Student: The target is the PKD domain of human polycystin-1, with this sequence: GLVLWASSKVVAPGQLVHFQILLAAGSAVTFRLQVGGANPEVLPGPRFSHSFPRVGDHVVSVRGKNHVSWAQAQVRIVVLEAVSGL

The starting minibinder is: SIEDEFETAFEDFMDAVNDANNDDPEETERKGNRVIALLAAALSKRTALRYLRRILRALRRKIRRRPSRATRRLYRFVRRVRRQIAS

Structure prediction before any mutation:
Amino acid sequence: GLVLWASSKVVAPGQLVHFQILLAAGSAVTFRLQVGGANPEVLPGPRFSHSFPRVGDHVVSVRGKNHVSWAQAQVRIVVLEAVSGL
Amino acid sequence: SIEDEFETAFEDFMDAVNDANNDDPEETERKGNRVIALLAAALSKRTALRYLRRILRALRRKIRRRPSRATRRLYRFVRRVRRQIAS
Repeated sequence: GLVLWASSKVVAPGQLVHFQILLAAGSAVTFRLQVGGANPEVLPGPRFSHSFPRVGDHVVSVRGKNHVSWAQAQVRIVVLEAVSGL
Repeated sequence: SIEDEFETAFEDFMDAVNDANNDDPEETERKGNRVIALLAAALSKRTALRYLRRILRALRRKIRRRPSRATRRLYRFVRRVRRQIAS
């Protein structure tokens, strides 16, 4: 199994979110990241960061692959306008 | 909701790990891995750490009463997840 941890799941526009990929067993040869509908990209390692400029729901998906199998995990990040408090 | 999926998976796992008559540690491990994936997707850091403590306590009891390779493997993984989330 593959696990995707996000430092926060509800954020403001532009707020940086830190992600960690964890594997139950084995190792991945590559990790591929897809944010929403964007083109997938290869990650240099199991830790990465991303900021979301627009309000809305964004699905972050990671696929890890090795010689035997592959696995995928997703997390939904909700971006809300910052609330002005008095 | 993803939170409801977590709660259902958590209860299913806890029932399996606590069942003294359960003789399928690989299935229990699969349930545990699913719980951890849902925990990471659904919960805040504070809440996740509380559930991880409960899971680790249950796994430690299981290992003492009926050790298996699958249960020890899951225990090590959950400890690793807790360490990474807490950091």

Tutor: All structures and binding outcomes here are computed rather than measured.

Student: What does N33S+V81I do to the starting binder?

Tutor: It is predicted to bind far worse. In the starting design, our baseline, binder Val81 on helix 4 rests against target Leu22, while binder Asn33 on helix 2 only grazes target Ala24. The edited binder has no reliable placement. Isoleucine may crowd a snug contact, but either edit could be responsible.

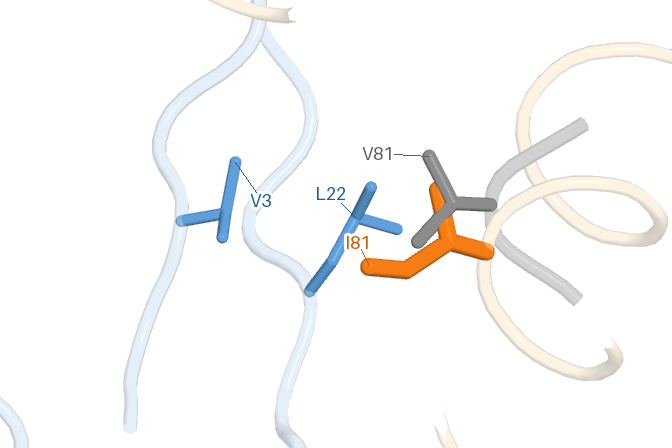
Binder edit V81I near target Val3 and Leu22, with the old side chain gray, the new one orange and target residues blue. Throughout, dashed lines are the polar contacts of just the one model drawn; the discussion ignores those that don't recur across predictions.

Student: What about A37N?

Tutor: Predicted affinity is lower. Like alanine, asparagine at this helix 2 position only brushes target Leu2 and Val3. Binder Ile36 gains packing against target Val3, but binder Gln84 loses its hydrogen bond and packing with target Gln20, which may be the greater cost.

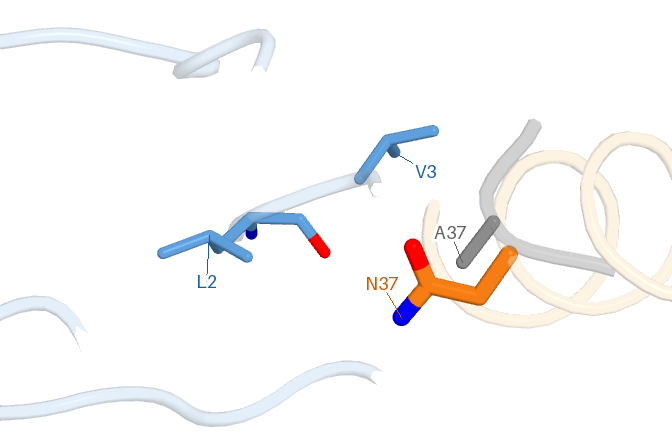
Binder edit A37N beside target Leu2 and Val3.

Student: And N33V?

Tutor: It underperforms in silico. Valine settles against target Ala24, which asparagine hardly reached, but the hydrogen bond from binder Gln84 to target Gln20 disappears again. The added nonpolar contact apparently doesn't compensate.

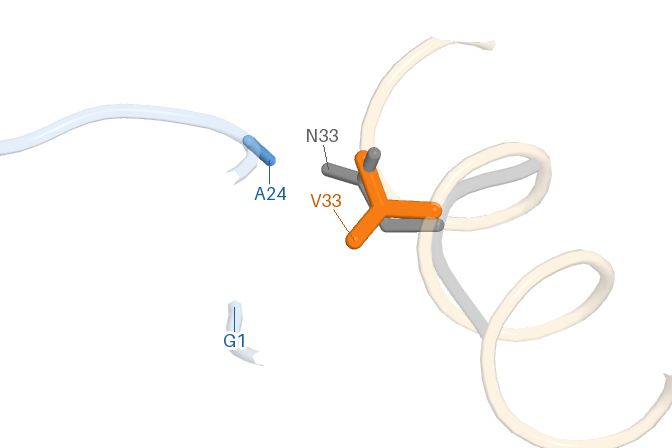
Binder edit N33V with target Gly1 and Ala24.

Student: How does A37N+Q84M fare?

Tutor: It is strongly favored by the calculation and becomes the baseline. On helix 4, binder Met84 gives up glutamine's hydrogen bond to target Gln20, still lies against target Gln20 and Leu22, and now reaches target Trp5. Binder Asn37 hydrogen-bonds to the backbone of target Leu2. Binder Arg80 adds packing with target Leu22 and a hydrogen bond to the backbone of target Ala24.

Since A37N alone is disfavored, Q84M probably drives the gain. A flexible, nonpolar methionine should suit the tryptophan and leucine presented by the target's strands.

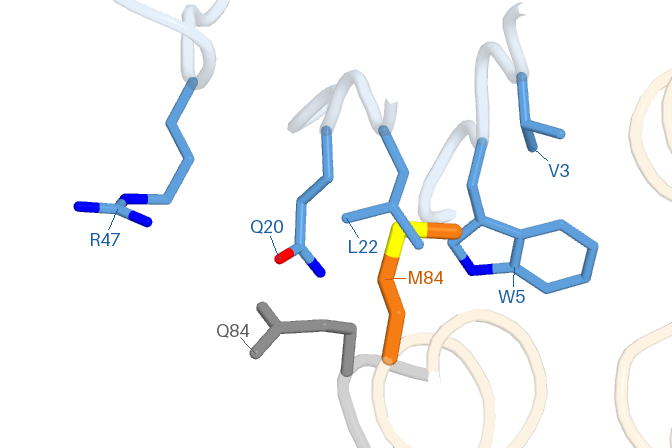
Binder edit Q84M among target Val3, Trp5, Gln20, Leu22 and Arg47.

Student: From there, what does R80F+M84Y do?

Tutor: The pair is predicted to be tolerated, with no real change, so the baseline stays. Binder Phe80 keeps contact with target Leu22 but cannot make arginine's hydrogen bonds to the backbone of target Leu23 and Ala24. Binder Tyr84 covers the same residues as methionine. New packing, of binder Ala40 with target Trp5 and binder Phe77 with target Gly1, may offset the lost bonds.

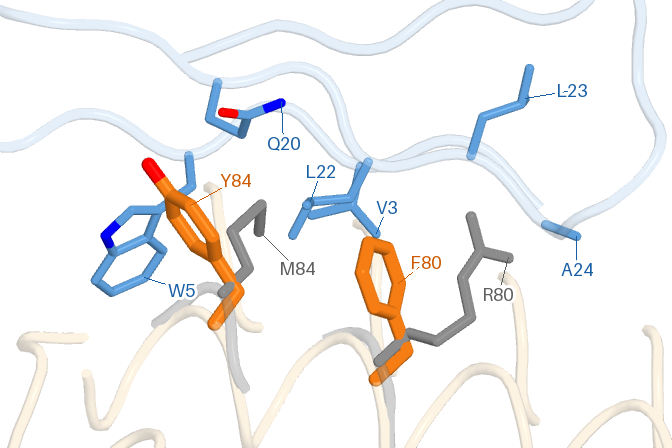
Binder edits R80F+M84Y with target Trp5, Gln20, Leu22, Leu23 and Ala24.

Student: What happens with F77Q+M84R?

Tutor: It is predicted to be severely damaging. Binder Phe77 on helix 4 normally sits against target Val3, Leu22, Leu23 and Ala24, and binder Met84 also meets largely nonpolar partners. With both replaced, no convincing complex emerges. Polar and charged groups plausibly suit these surfaces poorly, though their effects aren't separated here.

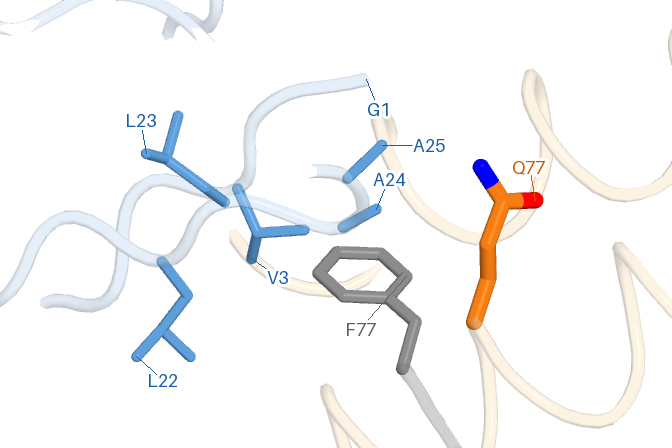
Binder edit F77Q facing target Val3, Leu22, Leu23 and Ala24.

Student: And M84Q+I85V?

Tutor: Predicted affinity is much lower. Binder Met84 and Ile85 both lean on target Trp5 in the baseline, and the variant's binding arrangement is uncertain. Making one more polar and the other shorter might loosen the hold on that ring.

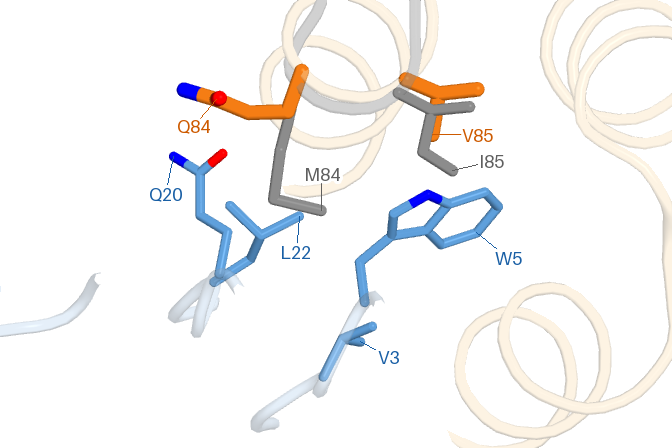
Binder edits M84Q+I85V near target Val3, Trp5, Gln20 and Leu22.

Student: What does I85V do alone?

Tutor: Predicted affinity is about the same, and the edit isn't kept. Valine still reaches target Trp5. Binder Ser87 and the backbone of binder Met84 gain hydrogen bonds to target Gln20, while binder Asn37, Lys45 and Phe77 lose their respective interactions with target Leu2, Trp5 and Leu22. This points to M84Q as the main liability in the previous trial.

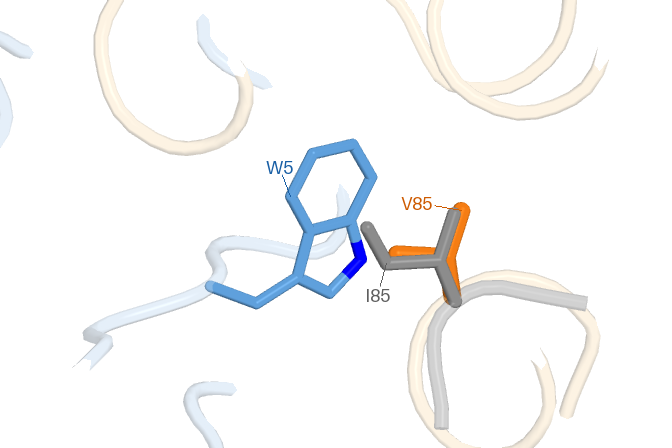
Binder edit I85V beside target Trp5.

Student: How about I36Y?

Tutor: It is strongly disfavored by the calculation. Binder Ile36 on helix 2 only skims target Val3, yet with tyrosine the binder cannot be placed with confidence. The ring may be too bulky, but that faint contact explains little.

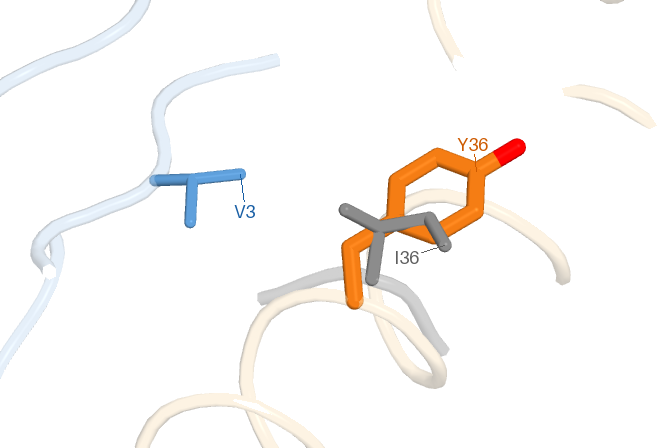
Binder edit I36Y next to target Val3.

Student: What comes of F77I+R80V?

Tutor: The binder is predicted to bind far worse, with no dependable docking geometry. The edits remove both the ring that covers the patch around target Val3 and the arginine that bonds to the backbone of target Leu23 and Ala24. Both replacements are hydrophobic, so shape and reach probably matter too.

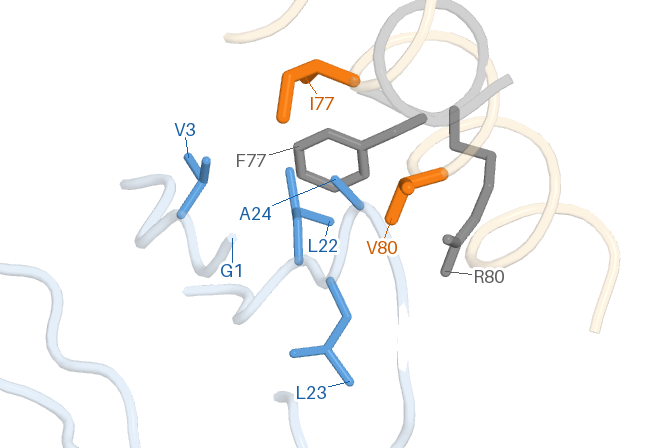
Binder edits F77I+R80V with target Val3, Leu22, Leu23 and Ala24.

Student: And A40V+A42P?

Tutor: It underperforms badly in silico, leaving the complex unresolved. In the baseline, binder Ala40 hydrogen-bonds through its backbone to Lys9 in a target loop, which binder Ala42 lightly touches. Proline could distort the end of helix 2, or valine could crowd the interface.

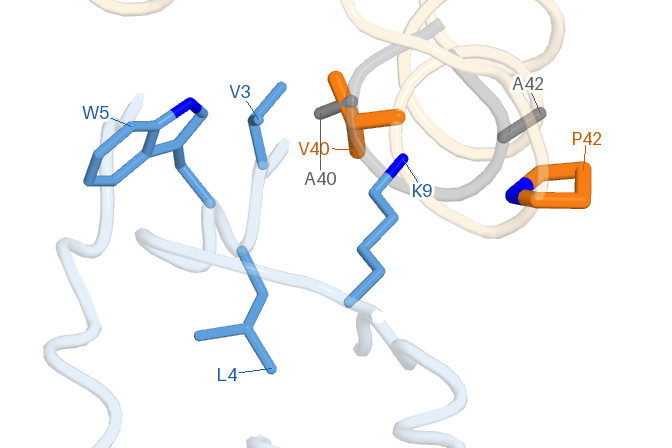
Binder edits A40V+A42P near target Val3, Leu4, Trp5 and Lys9.

Student: What about A40F+F77E?

Tutor: Predicted affinity is far lower, and the modelled placement is unreliable. A large ring replaces the alanine whose backbone meets target Lys9, and a negative charge replaces the phenylalanine on the nonpolar patch around target Leu22. Either could be disruptive.

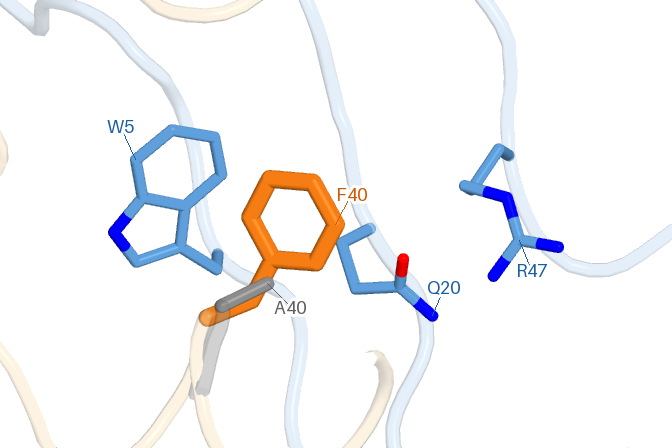
Binder edit A40F, with the old binder laid onto the new pose, near target Trp5, Gln20 and Arg47.

Student: How does N33H+I85Y do?

Tutor: It is heavily disfavored by the calculation. Binder Asn33 scarcely meets target Ala24 beforehand, while binder Ile85 rests on target Trp5; afterward there is no trustworthy interface to inspect. Tyrosine may not fit where isoleucine and valine do, but histidine could share the blame.

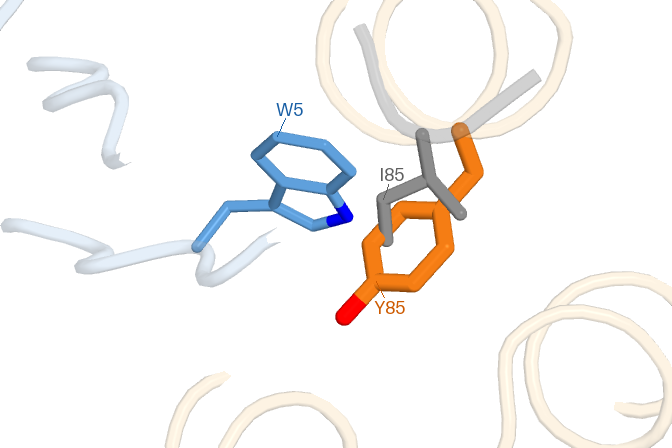
Binder edit I85Y beside target Trp5.

Student: What does A40M do?

Tutor: It is predicted to be very damaging, and no clear binding mode remains. Methionine could in principle make the same backbone bond to target Lys9, so its size is the likely problem. That would also fit the trials with valine and phenylalanine here.

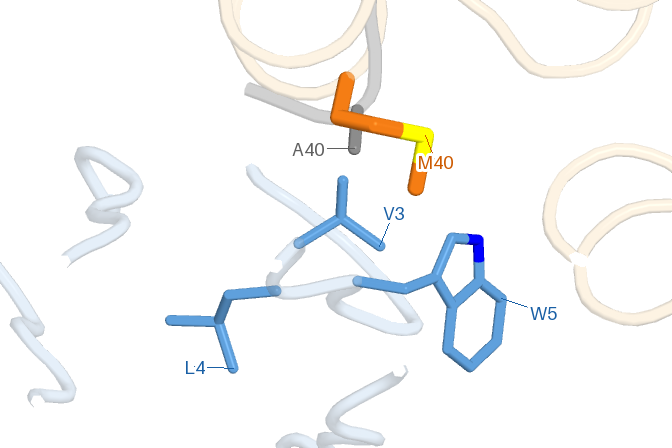
Binder edit A40M with target Val3, Leu4 and Trp5.

Student: And F77M?

Tutor: It is predicted to bind much worse. Phenylalanine's contacts with target Val3, Leu22, Leu23 and Ala24 give way to an ill-defined complex. Methionine is also nonpolar, which suggests that this patch needs a broad, rigid ring. The trials with glutamine, isoleucine and glutamate here are consistent with that.

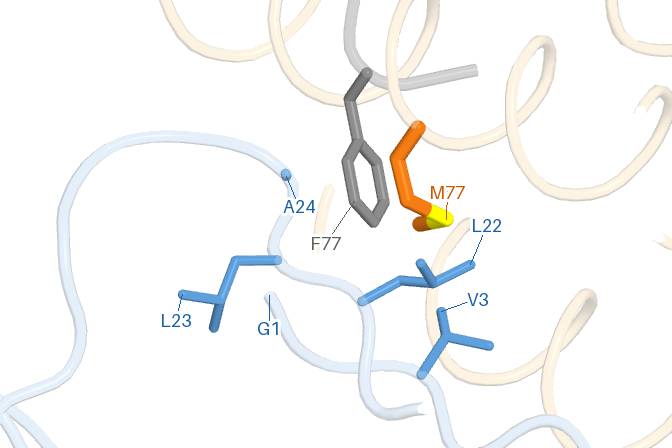
Binder edit F77M facing target Val3, Leu22, Leu23 and Ala24.

Student: What about R80F by itself?

Tutor: Predicted affinity is slightly lower. Phenylalanine retains packing with target Leu22 but forfeits the hydrogen bonds to the target backbone. Binder Phe77 slips off target Leu22, and binder Met84 loses packing with target Trp5 and Gln20, although its backbone gains a hydrogen bond to the latter. Arginine seems useful here without being essential.

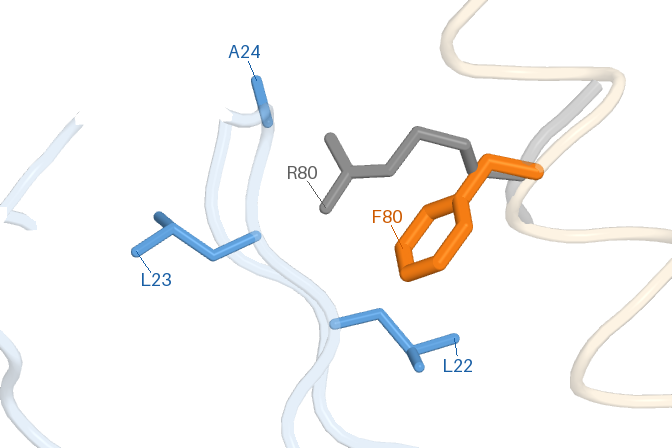
Binder edit R80F near target Leu22, Leu23 and Ala24.

Student: How does Y75L+I85V fare?

Tutor: It outperforms the baseline in silico, and both edits are carried forward. Binder Val85 keeps isoleucine's contact with target Trp5, while binder position 75 on helix 4 has no consistent target contact as tyrosine or leucine. Since I85V alone is neutral, Y75L appears to matter, alone or in combination. The contacts don't explain why: the only change is that binder Arg80 loses its bond to the backbone of target Ala24.

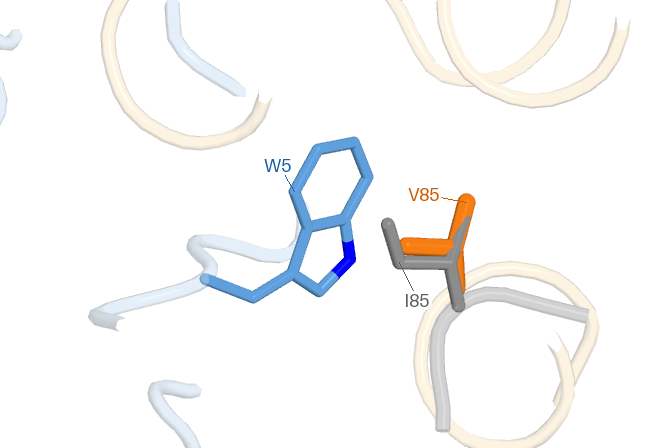
Binder edit I85V with target Trp5.

Student: And N37A, which restores the original alanine?

Tutor: It is slightly favored by the calculation and is kept. The hydrogen bond to the backbone of target Leu2 goes, leaving alanine in glancing contact with target Leu2 and Val3, and binder Ile36 loses packing with target Val3. These losses don't account for a gain, but they suggest that asparagine's bond is dispensable.

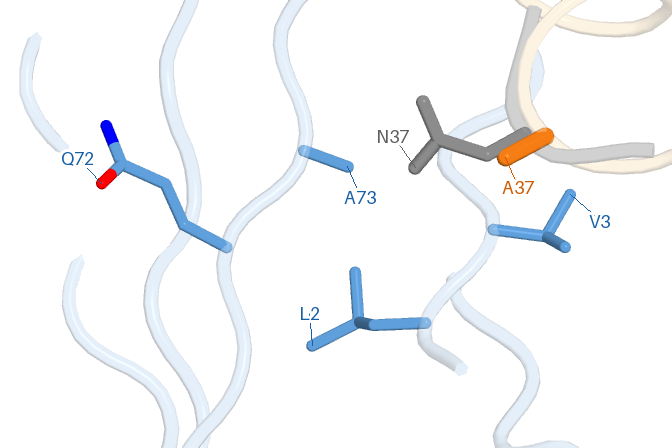
Binder edit N37A among target Leu2, Val3, Gln72 and Ala73.

Student: Which design is best overall?

Tutor: The one carrying Y75L+Q84M+I85V, which has a confidently modelled interface and is predicted to bind far better than the start: SIEDEFETAFEDFMDAVNDANNDDPEETERKGNRVIALLAAALSKRTALRYLRRILRALRRKIRRRPSRATRRLLRFVRRVRRMVAS

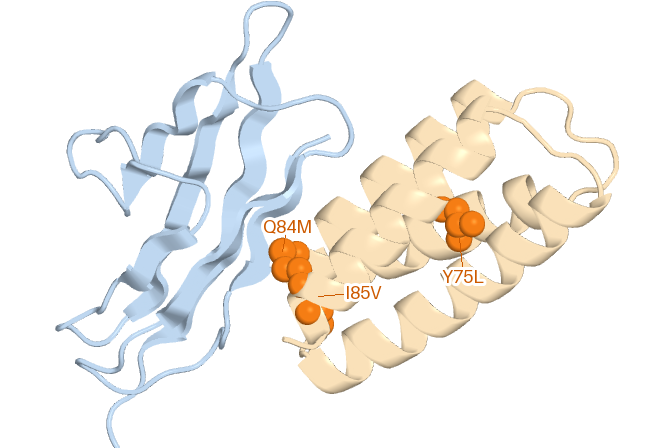
The whole final complex, with the target pale blue, the binder pale orange and side chains that differ from the start as orange spheres.

Student: So what does this target want from a binder?

Tutor: The predictions favor well-fitted nonpolar cover over target Val3, Trp5 and Leu22 through Ala24, mostly from helix 4. On the binder, that means phenylalanine at 77 and a long, largely nonpolar side chain such as methionine at 84, where tyrosine is also tolerated alongside R80F. Binder Val81 rests on target Leu22, and valine or isoleucine at binder position 85 joins binder Lys45 and Ala48 around target Trp5. Away from the interface, binder Leu75 is favored together with Val85.

Hydrogen bonds complete the modelled interface: binder Arg80 to the backbone of target Leu23, binder Ser87 to target Gln20, and the backbones of binder Ala40 and Leu43 to target Lys9.

The predictions favor keeping alanine at binder position 40 and, more mildly, at 37. They argue against replacing binder Phe77, returning to glutamine at 84, or introducing tyrosine at 36 or valine at 33. Proline at 42, isoleucine at 81, arginine at 84 and tyrosine at 85 are also suspect in the binder, though each appears only alongside another edit.